Swapping side chains on a minibinder for ribosome hibernation promoting factor

The target, ribosome hibernation promoting factor from Gammaproteobacteria: MNINISGQNIEVTDALRELTMTKFEKITRHFDHITNVHVIFNAKKMEHTVEATLHVPGEEIFAKATEDDMYKALDEMINKLDRQVRKYKSKVTDHHRGEASHFGEASE

The starting minibinder, 81 residues long: PEFGGLSFREIAERILAALEARDFGLIRRLFLAIYRKARRRGETALARLMRATIKLVDSPNPEKYYKHMVAVAEFVRDNYN

Computed backbone of the complex, before any changes:
């Protein structure tokens, strides 16, 4: 798994990079189909936005959060991403017989 | 080993208290305890995070990284036992 982390109007220190990578490891530890992760930190005055795109077989999983503190934004983005990963894992492991839908929900 | 009888969570809670007091000497020792514990348990990513965080404590102005240290301690408190 390759993680690319960039910042817009904010310095991505080694410590921030390691914290981000460690949080991703915790939510992806038991899911080995992720090939690439792109994370973007953006700071505008009092608003911090963190977004991530995970590349998985057949789709991309995206999460974004905006808070007044960068670490809160990171945490909210990670929480949203964890929920999306769990949905994807359930969809992929769903061996439902017959008329079950294999389509992911596009409204996210 | 210093703080060896404490869990990850207990060490992290003490870091948060020490951060309020700005006791960076104690904070460094507590992060080091997490580092040693992570090494012993094969938590390689956590160990790397601790190493990077200790470098901030050792910087000329560790107060600059207060929010980073809080975020790291909270992460350990919430995700490790």
């Amino acid at each position: 798994m390759n993680i690319n982390i960039s910042g817009q109007n904010i310095e991505v220190t080694d410590a921030l990079r390691e914290l981000t990578m460690t949080k991703f490891e915790k939510i992806t530890r038991h899911f080995d189909h992720i090939t690439n992760v792109h994370v973007i930190f953006n700071a505008k005055k009092m608003e911090h936005t963190v977004e991530a795109t995970l590349h998985v077989p057949g789709e991309e999983i995206f999460a974004k959060a905006t808070e007044d503190d960068m670490y809160k934004a990171l945490d909210e983005m990670i929480n949203k991403l964890d929920r999306q990963v769990r949905k994807y894992k359930s969809k992929v492991t769903d061996h439902h017989r017959g008329e079950a839908s294999h389509f992911g929900e596009a409204s996210e | 080993p210093e703080f060896g009888g404490l869990s990850f969570r207990e060490i992290a809670e003490r870091i948060l208290a020490a951060l309020e007091a700005r006791d960076f000497g104690l904070i460094r020792r507590l992060f080091l305890a997490i580092y040693r514990k992570a090494r012993r348990r094969g938590e390689t990513a956590l160990a790397r995070l601790m190493r990077a965080t200790i470098k901030l404590v050792d910087s000329p102005n560790p107060e600059k990284y207060y929010k980073h240290m809080v975020a790291v301690a909270e992460f350990v408190r919430d995700n490790y036992n």

The site centred on a target helix bearing A15, E18, L19, T22 and K23, with the target's loop residue Y71 alongside. The binder covered it mainly with helices 3 and 4. No experiment stands behind the structures or binding outcomes here; all are computed predictions. Each round tested swaps in the binder against the baseline, the best design so far, and swaps were discarded unless described as kept.

Round 1 paired E43→A with L56→Y. The loop glutamate had formed a salt bridge with target R29, and the helix 3 leucine had rested against target A15. This binder was predicted to underperform the baseline badly. The bridge vanished, while the tyrosine reached target T13 and A15. Lost charge pairing or added bulk could have been responsible.

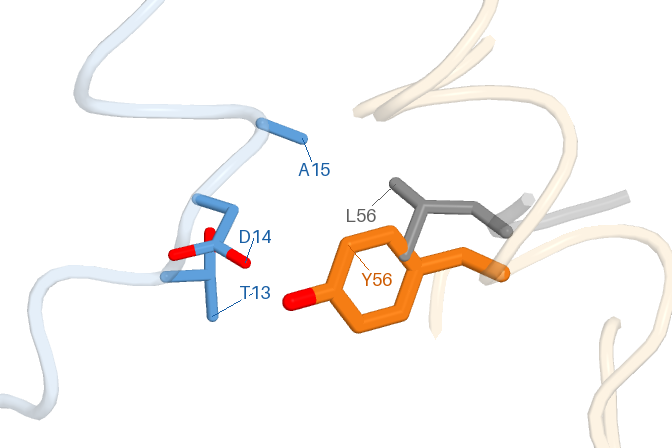
L56→Y by target T13, D14 and A15, with the old side chain gray, the new orange and target residues blue. Dashes in these pictures mark polar contacts in a single prediction; some don't hold up in repeat predictions, and the text doesn't count them.

Round 2 tried L56→F and, on helix 4, K67→F, at positions touching target A15 and Y71 respectively. The changes sharply decreased predicted affinity. Both rings retained those partners, and F56 added target T13, so extra contact apparently did not mean a better fit.

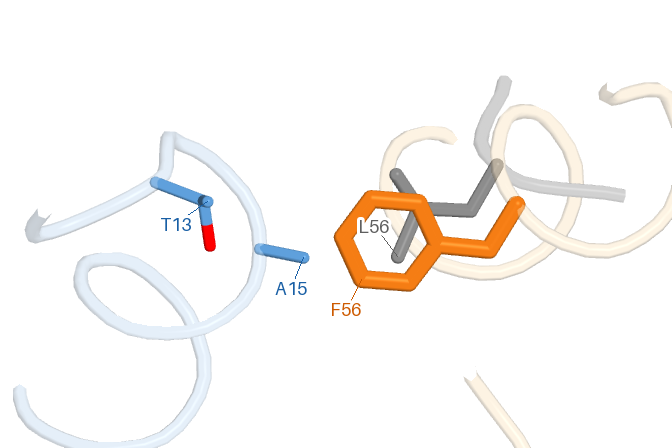
L56→F beside target T13 and A15.

Round 3 made A71→F and V72→I on helix 4, where the old residues met target Y71 and L19 respectively. Afterwards, the modelled binder held on more loosely. F71 still met target Y71, but I72 left L19 and only grazed A15. Larger side chains may have disturbed the helix's seating.

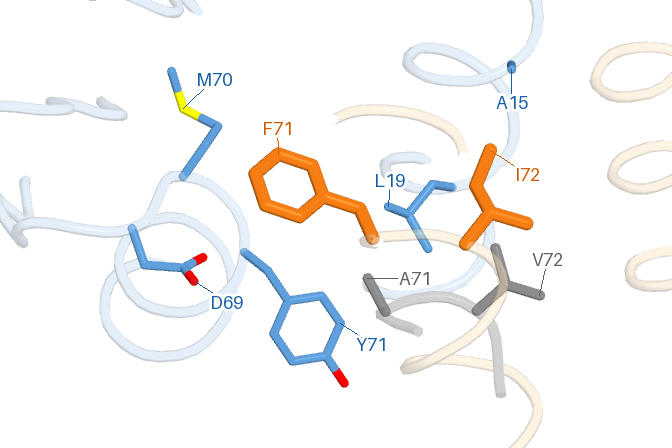
A71→F and V72→I among target A15, L19 and Y71.

Round 4 introduced F75→H on helix 4, replacing a ring that lay across target L19, T22, K23 and K26. The computed verdict was improved binding, and the swap was kept. Histidine stayed against target T22 and K23 and hydrogen-bonded to K23. A ring with polar nitrogens probably suited this partly polar patch.

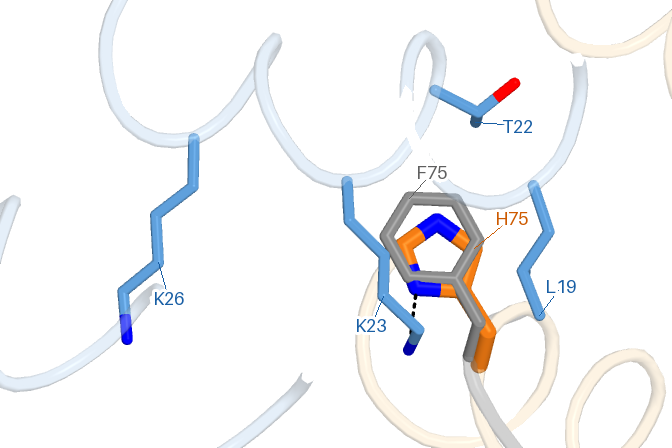
F75→H with target L19, T22, K23 and K26.

Round 5 combined L49→R and H68→L. On helix 3, L49 had nestled among target E18, L19 and T22; on helix 4, H68 had touched target A15 and L19 and hydrogen-bonded to Y71. The pair greatly weakened predicted binding, and no reliable bound arrangement emerged. Burying a charge or losing the hydrogen bond could explain this.

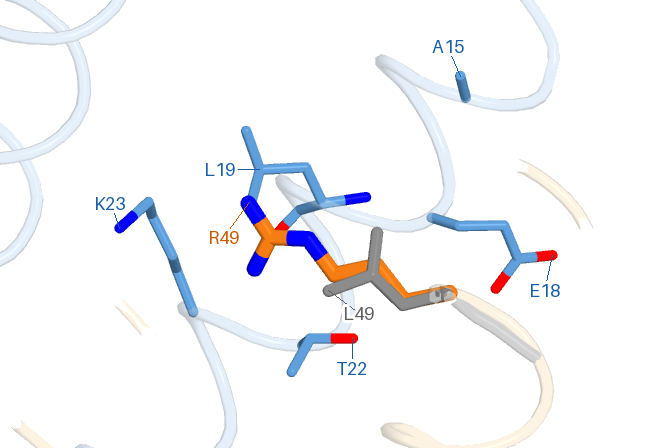
L49→R, laid onto the earlier pose, near target E18, L19 and T22.

Round 6 joined A45→K to L56→Y, both on helix 3. The alanine had skimmed target T22 and E25, and the leucine had met target A15. The expected effect was a far looser hold. K45 leaned on target E25 and Y56 on A15. Every design with an aromatic at 56 had now fared poorly, suggesting crowding, although none isolated that swap.

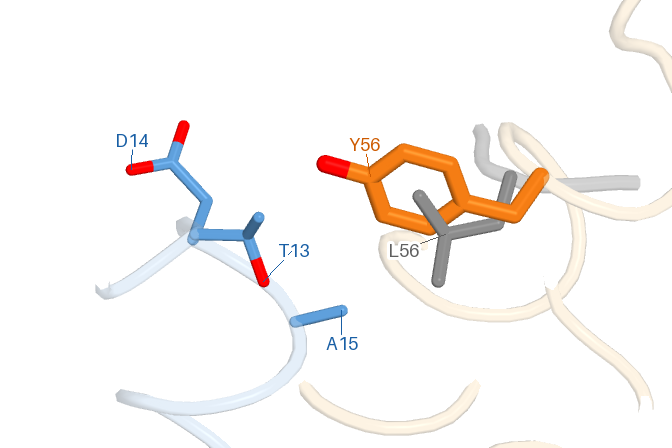
L56→Y next to target T13, D14 and A15.

Round 7 tested P1→D at the binder's N-terminus, which had no lasting contact with the target. This binder roughly matched the baseline in predicted binding. Aspartate found no partner either, presumably lying too far away to matter.

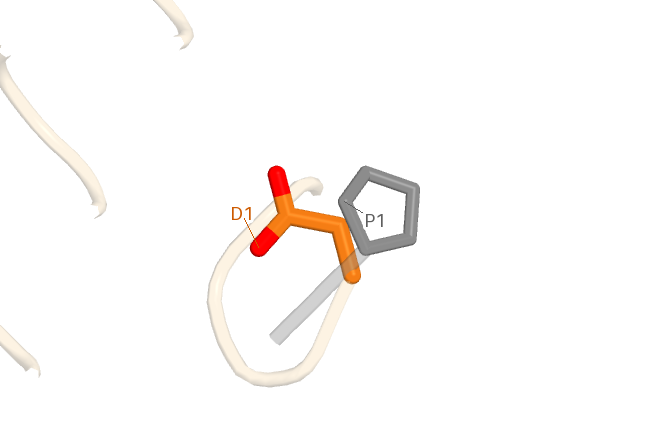
P1→D, with the old binder laid onto the new pose and no target residue nearby.

Round 8 changed only L49→H, at the contact with target E18, L19 and T22. The swap decreased computed affinity steeply, and the binder could not be placed with confidence. Leucine's nonpolar branches probably fitted against target L19 in a way that a flat, polar ring could not.

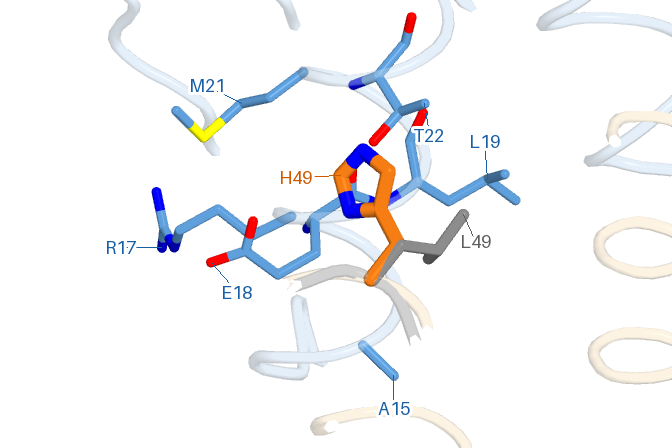
L49→H, laid onto the earlier pose, by target E18, L19 and T22.

Round 9 made H68→W, where histidine had touched target A15 and L19 and bonded to Y71. Afterwards, the binder was predicted to hold on much more loosely. Its position was too uncertain to assign contacts, but tryptophan was plausibly too large for the space between the target's helix and loop.

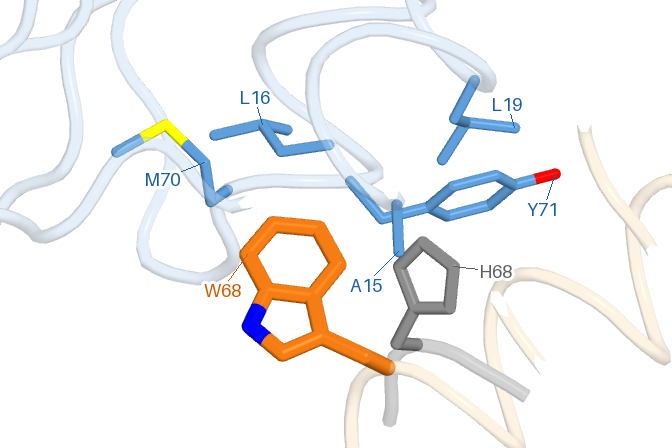
H68→W amid target A15, L16, L19 and Y71.

Round 10 tried A45→H, where alanine had brushed target T22 and E25. The predicted verdict was about steady, so the baseline stayed. Histidine settled against target E25, suggesting that this edge position had room for a larger residue but gained little from bulk.

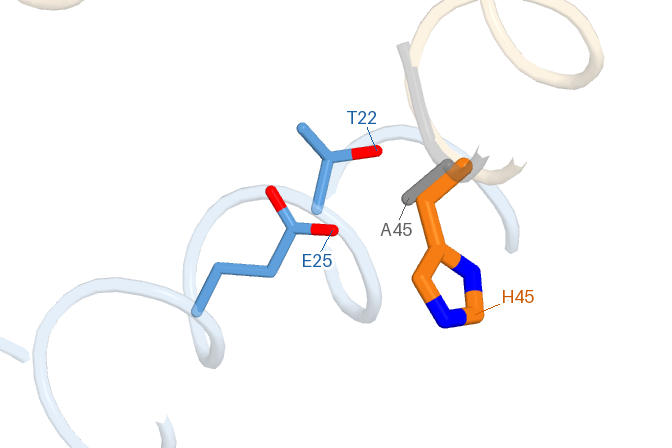
A45→H beside target T22 and E25.

Round 11 paired L49→F with H75→Q. Leucine had contacted target E18, L19 and T22, and histidine target T22 and K23. The swaps strongly weakened modelled binding. Both positions retained their partners, including the hydrogen bond to K23, and Q75 added target L19, but the binder shifted. Accommodating the larger F49 may have caused this, though Q75 could have contributed.

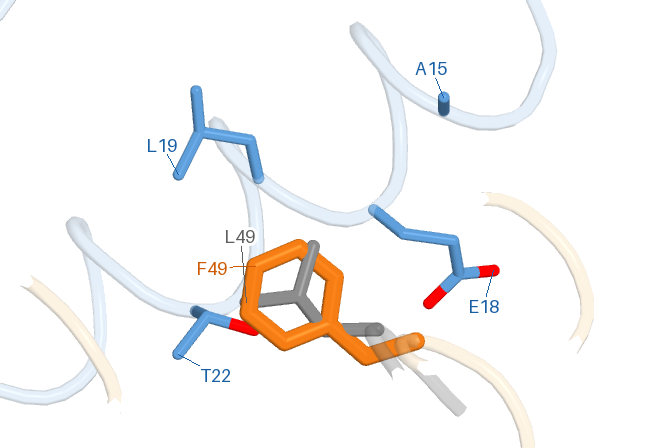
L49→F against target A15, E18, L19 and T22.

Round 12 tested K67→F alone, replacing a lysine that lay along target Y71. The computed effect was a looser hold. Phenylalanine scarcely reached the tyrosine, so a long, flexible chain seemed to cover that ring better than a second, rigid ring did.

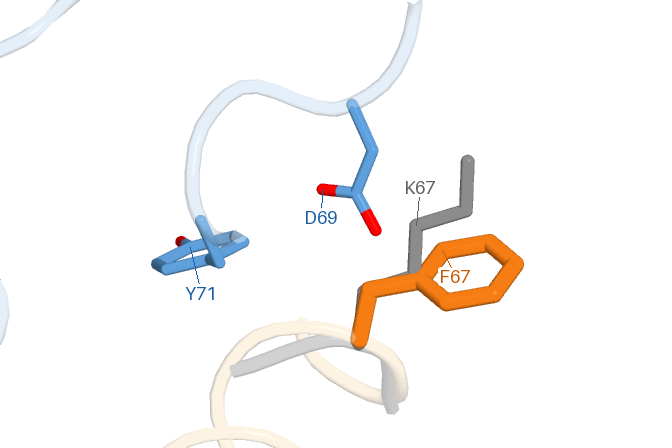
K67→F near target D69 and Y71.

Round 13 made K67→R at the same contact with target Y71. This binder was predicted to outbind the baseline, and the swap was kept. Arginine preserved the packing and added a salt bridge to target D69. Its longer reach and broad charged tip probably let it serve both neighbours.

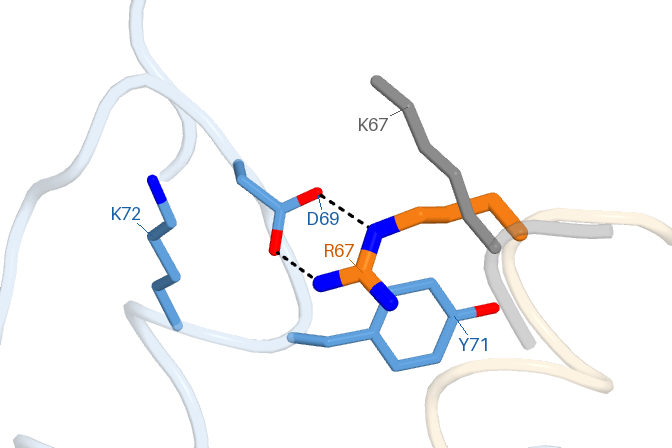
K67→R with target D69, Y71 and K72.

Round 14 combined L49→Y and K64→A. Leucine had pressed on target E18 and L19, while the helix 4 lysine had only grazed target E11. The changes greatly decreased expected affinity, leaving no trustworthy pose. Given round 8, the bulky, polar-tipped tyrosine was the likelier cause.

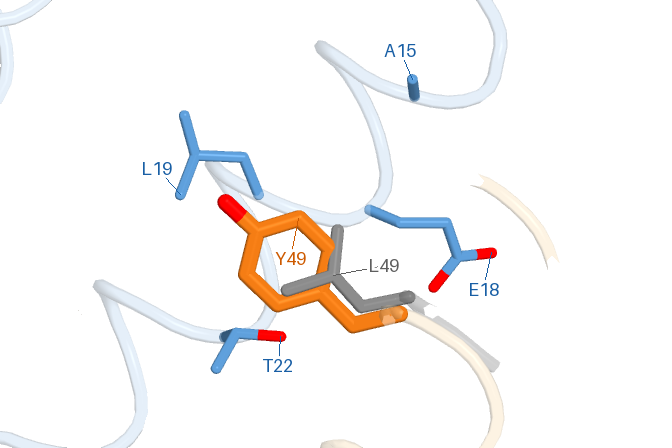
L49→Y among target A15, E18, L19 and T22.

Round 15 introduced A45→S and H68→E. Alanine had skimmed target T22 and E25; histidine had touched target A15, L16 and L19 and bonded to Y71. Afterwards, the modelled binder held on more tightly, and both swaps were kept. S45 hydrogen-bonded to target E25, while E68 bonded to target T13 and the L16 backbone and still touched Y71. Elsewhere, binder K55 and K64 gained salt bridges to target D14 and E11 respectively. Carboxylates suit the exposed backbone NH groups at a helix's start, which may have helped, though neither swap was tested alone.

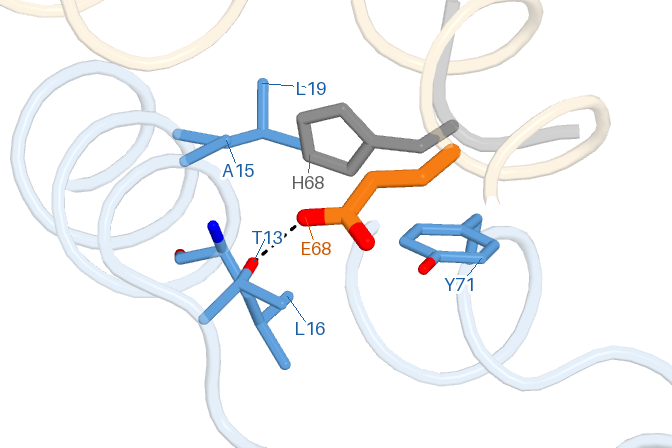
H68→E with target T13, A15, L16, L19 and Y71.

Round 16 tried K55→T on helix 3 and A71→L, replacing a bridge to target D14 and a compact contact with target Y71. The predicted verdict was much worse binding. The bridge disappeared, and although L71 touched target M70 and Y71, binder R67 lost both its partners. Leucine may have wedged the target loop away, compounding the lost charge pair.

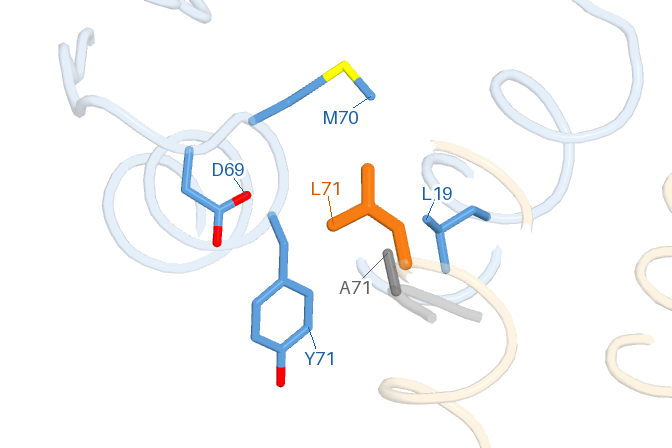
A71→L facing target L19, D69, M70 and Y71.

Round 17 paired L49→R with H75→M. Leucine had met target E18 and L19, and histidine target L19, T22 and K23. The swaps severely weakened computed binding, with no dependable placement. Arginine probably disrupted the nonpolar contact, and methionine could not be expected to replace histidine's hydrogen bond.

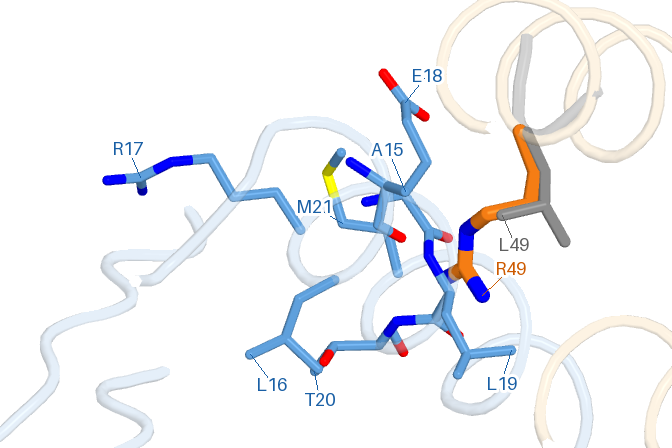
L49→R, laid onto the earlier pose, beside target A15, E18 and L19.

Round 18 made R67→G and E68→H. Arginine had engaged target D69 and Y71, and glutamate target T13, L16 and Y71. The predicted effect was a looser hold. Glycine hardly reached target Y71, and histidine rested on target A15, L19 and Y71 without hydrogen bonds. Lost polar links at either position could account for the decline.

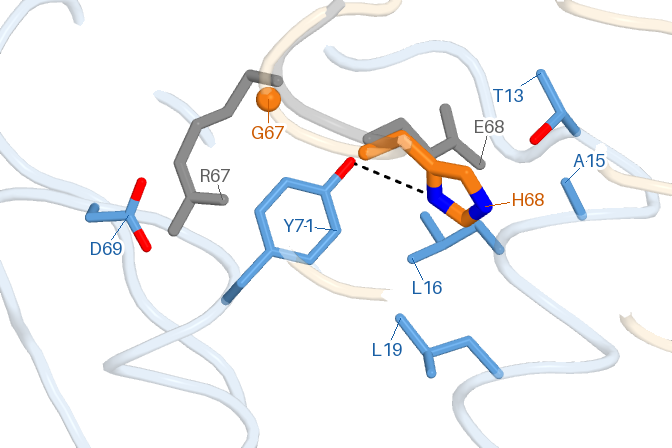
E68→H and R67→G near target T13, L16, D69 and Y71.

Round 19 combined L49→D and E68→A, replacing the contact with target E18 and L19 and the hydrogen bonds to target T13 and L16. This binder was predicted to fall far short of the baseline, and its pose was unresolved. Aspartate may have been repelled by target E18, while alanine's side chain could form no hydrogen bonds.

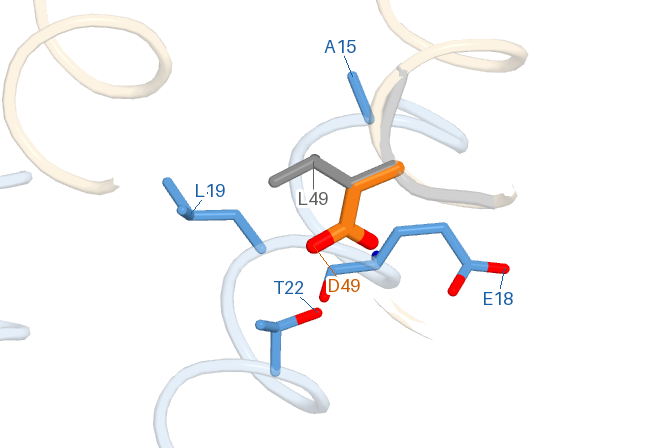
L49→D, laid onto the earlier pose, among target A15, E18, L19 and T22.

The best design carried A45→S, K67→R, H68→E and F75→H, had a confidently modelled interface, and was predicted to bind far better than the start: PEFGGLSFREIAERILAALEARDFGLIRRLFLAIYRKARRRGETSLARLMRATIKLVDSPNPEKYYREMVAVAEHVRDNYN

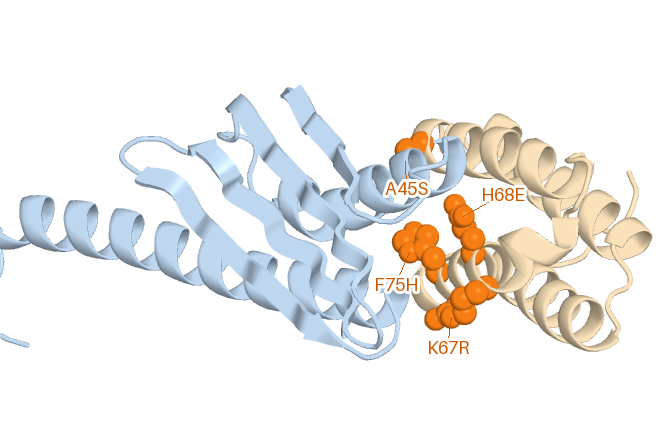
The final complex, with the target pale blue, the binder pale orange and changed side chains as orange spheres.

Overall, the predictions favored a compact nonpolar centre on the binder: leucine at 49 against target E18 and L19, leucine at 56 against target T13 and A15, and alanine at 71 against target Y71. Around it they favored well-placed polar groups: arginine at 67 for target D69 and Y71, histidine at 75 for target K23, and, as a pair, glutamate at 68 for the start of the target helix and serine at 45 for target E25. Binder R48, K55 and K64 supplied positive charges for target E18, D14 and E11.

The predictions disfavored every tested replacement of binder L49, as well as phenylalanine at 67 and tryptophan at 68. Extra bulk at 56 or 71 also looked worth avoiding, though that evidence came only from paired swaps.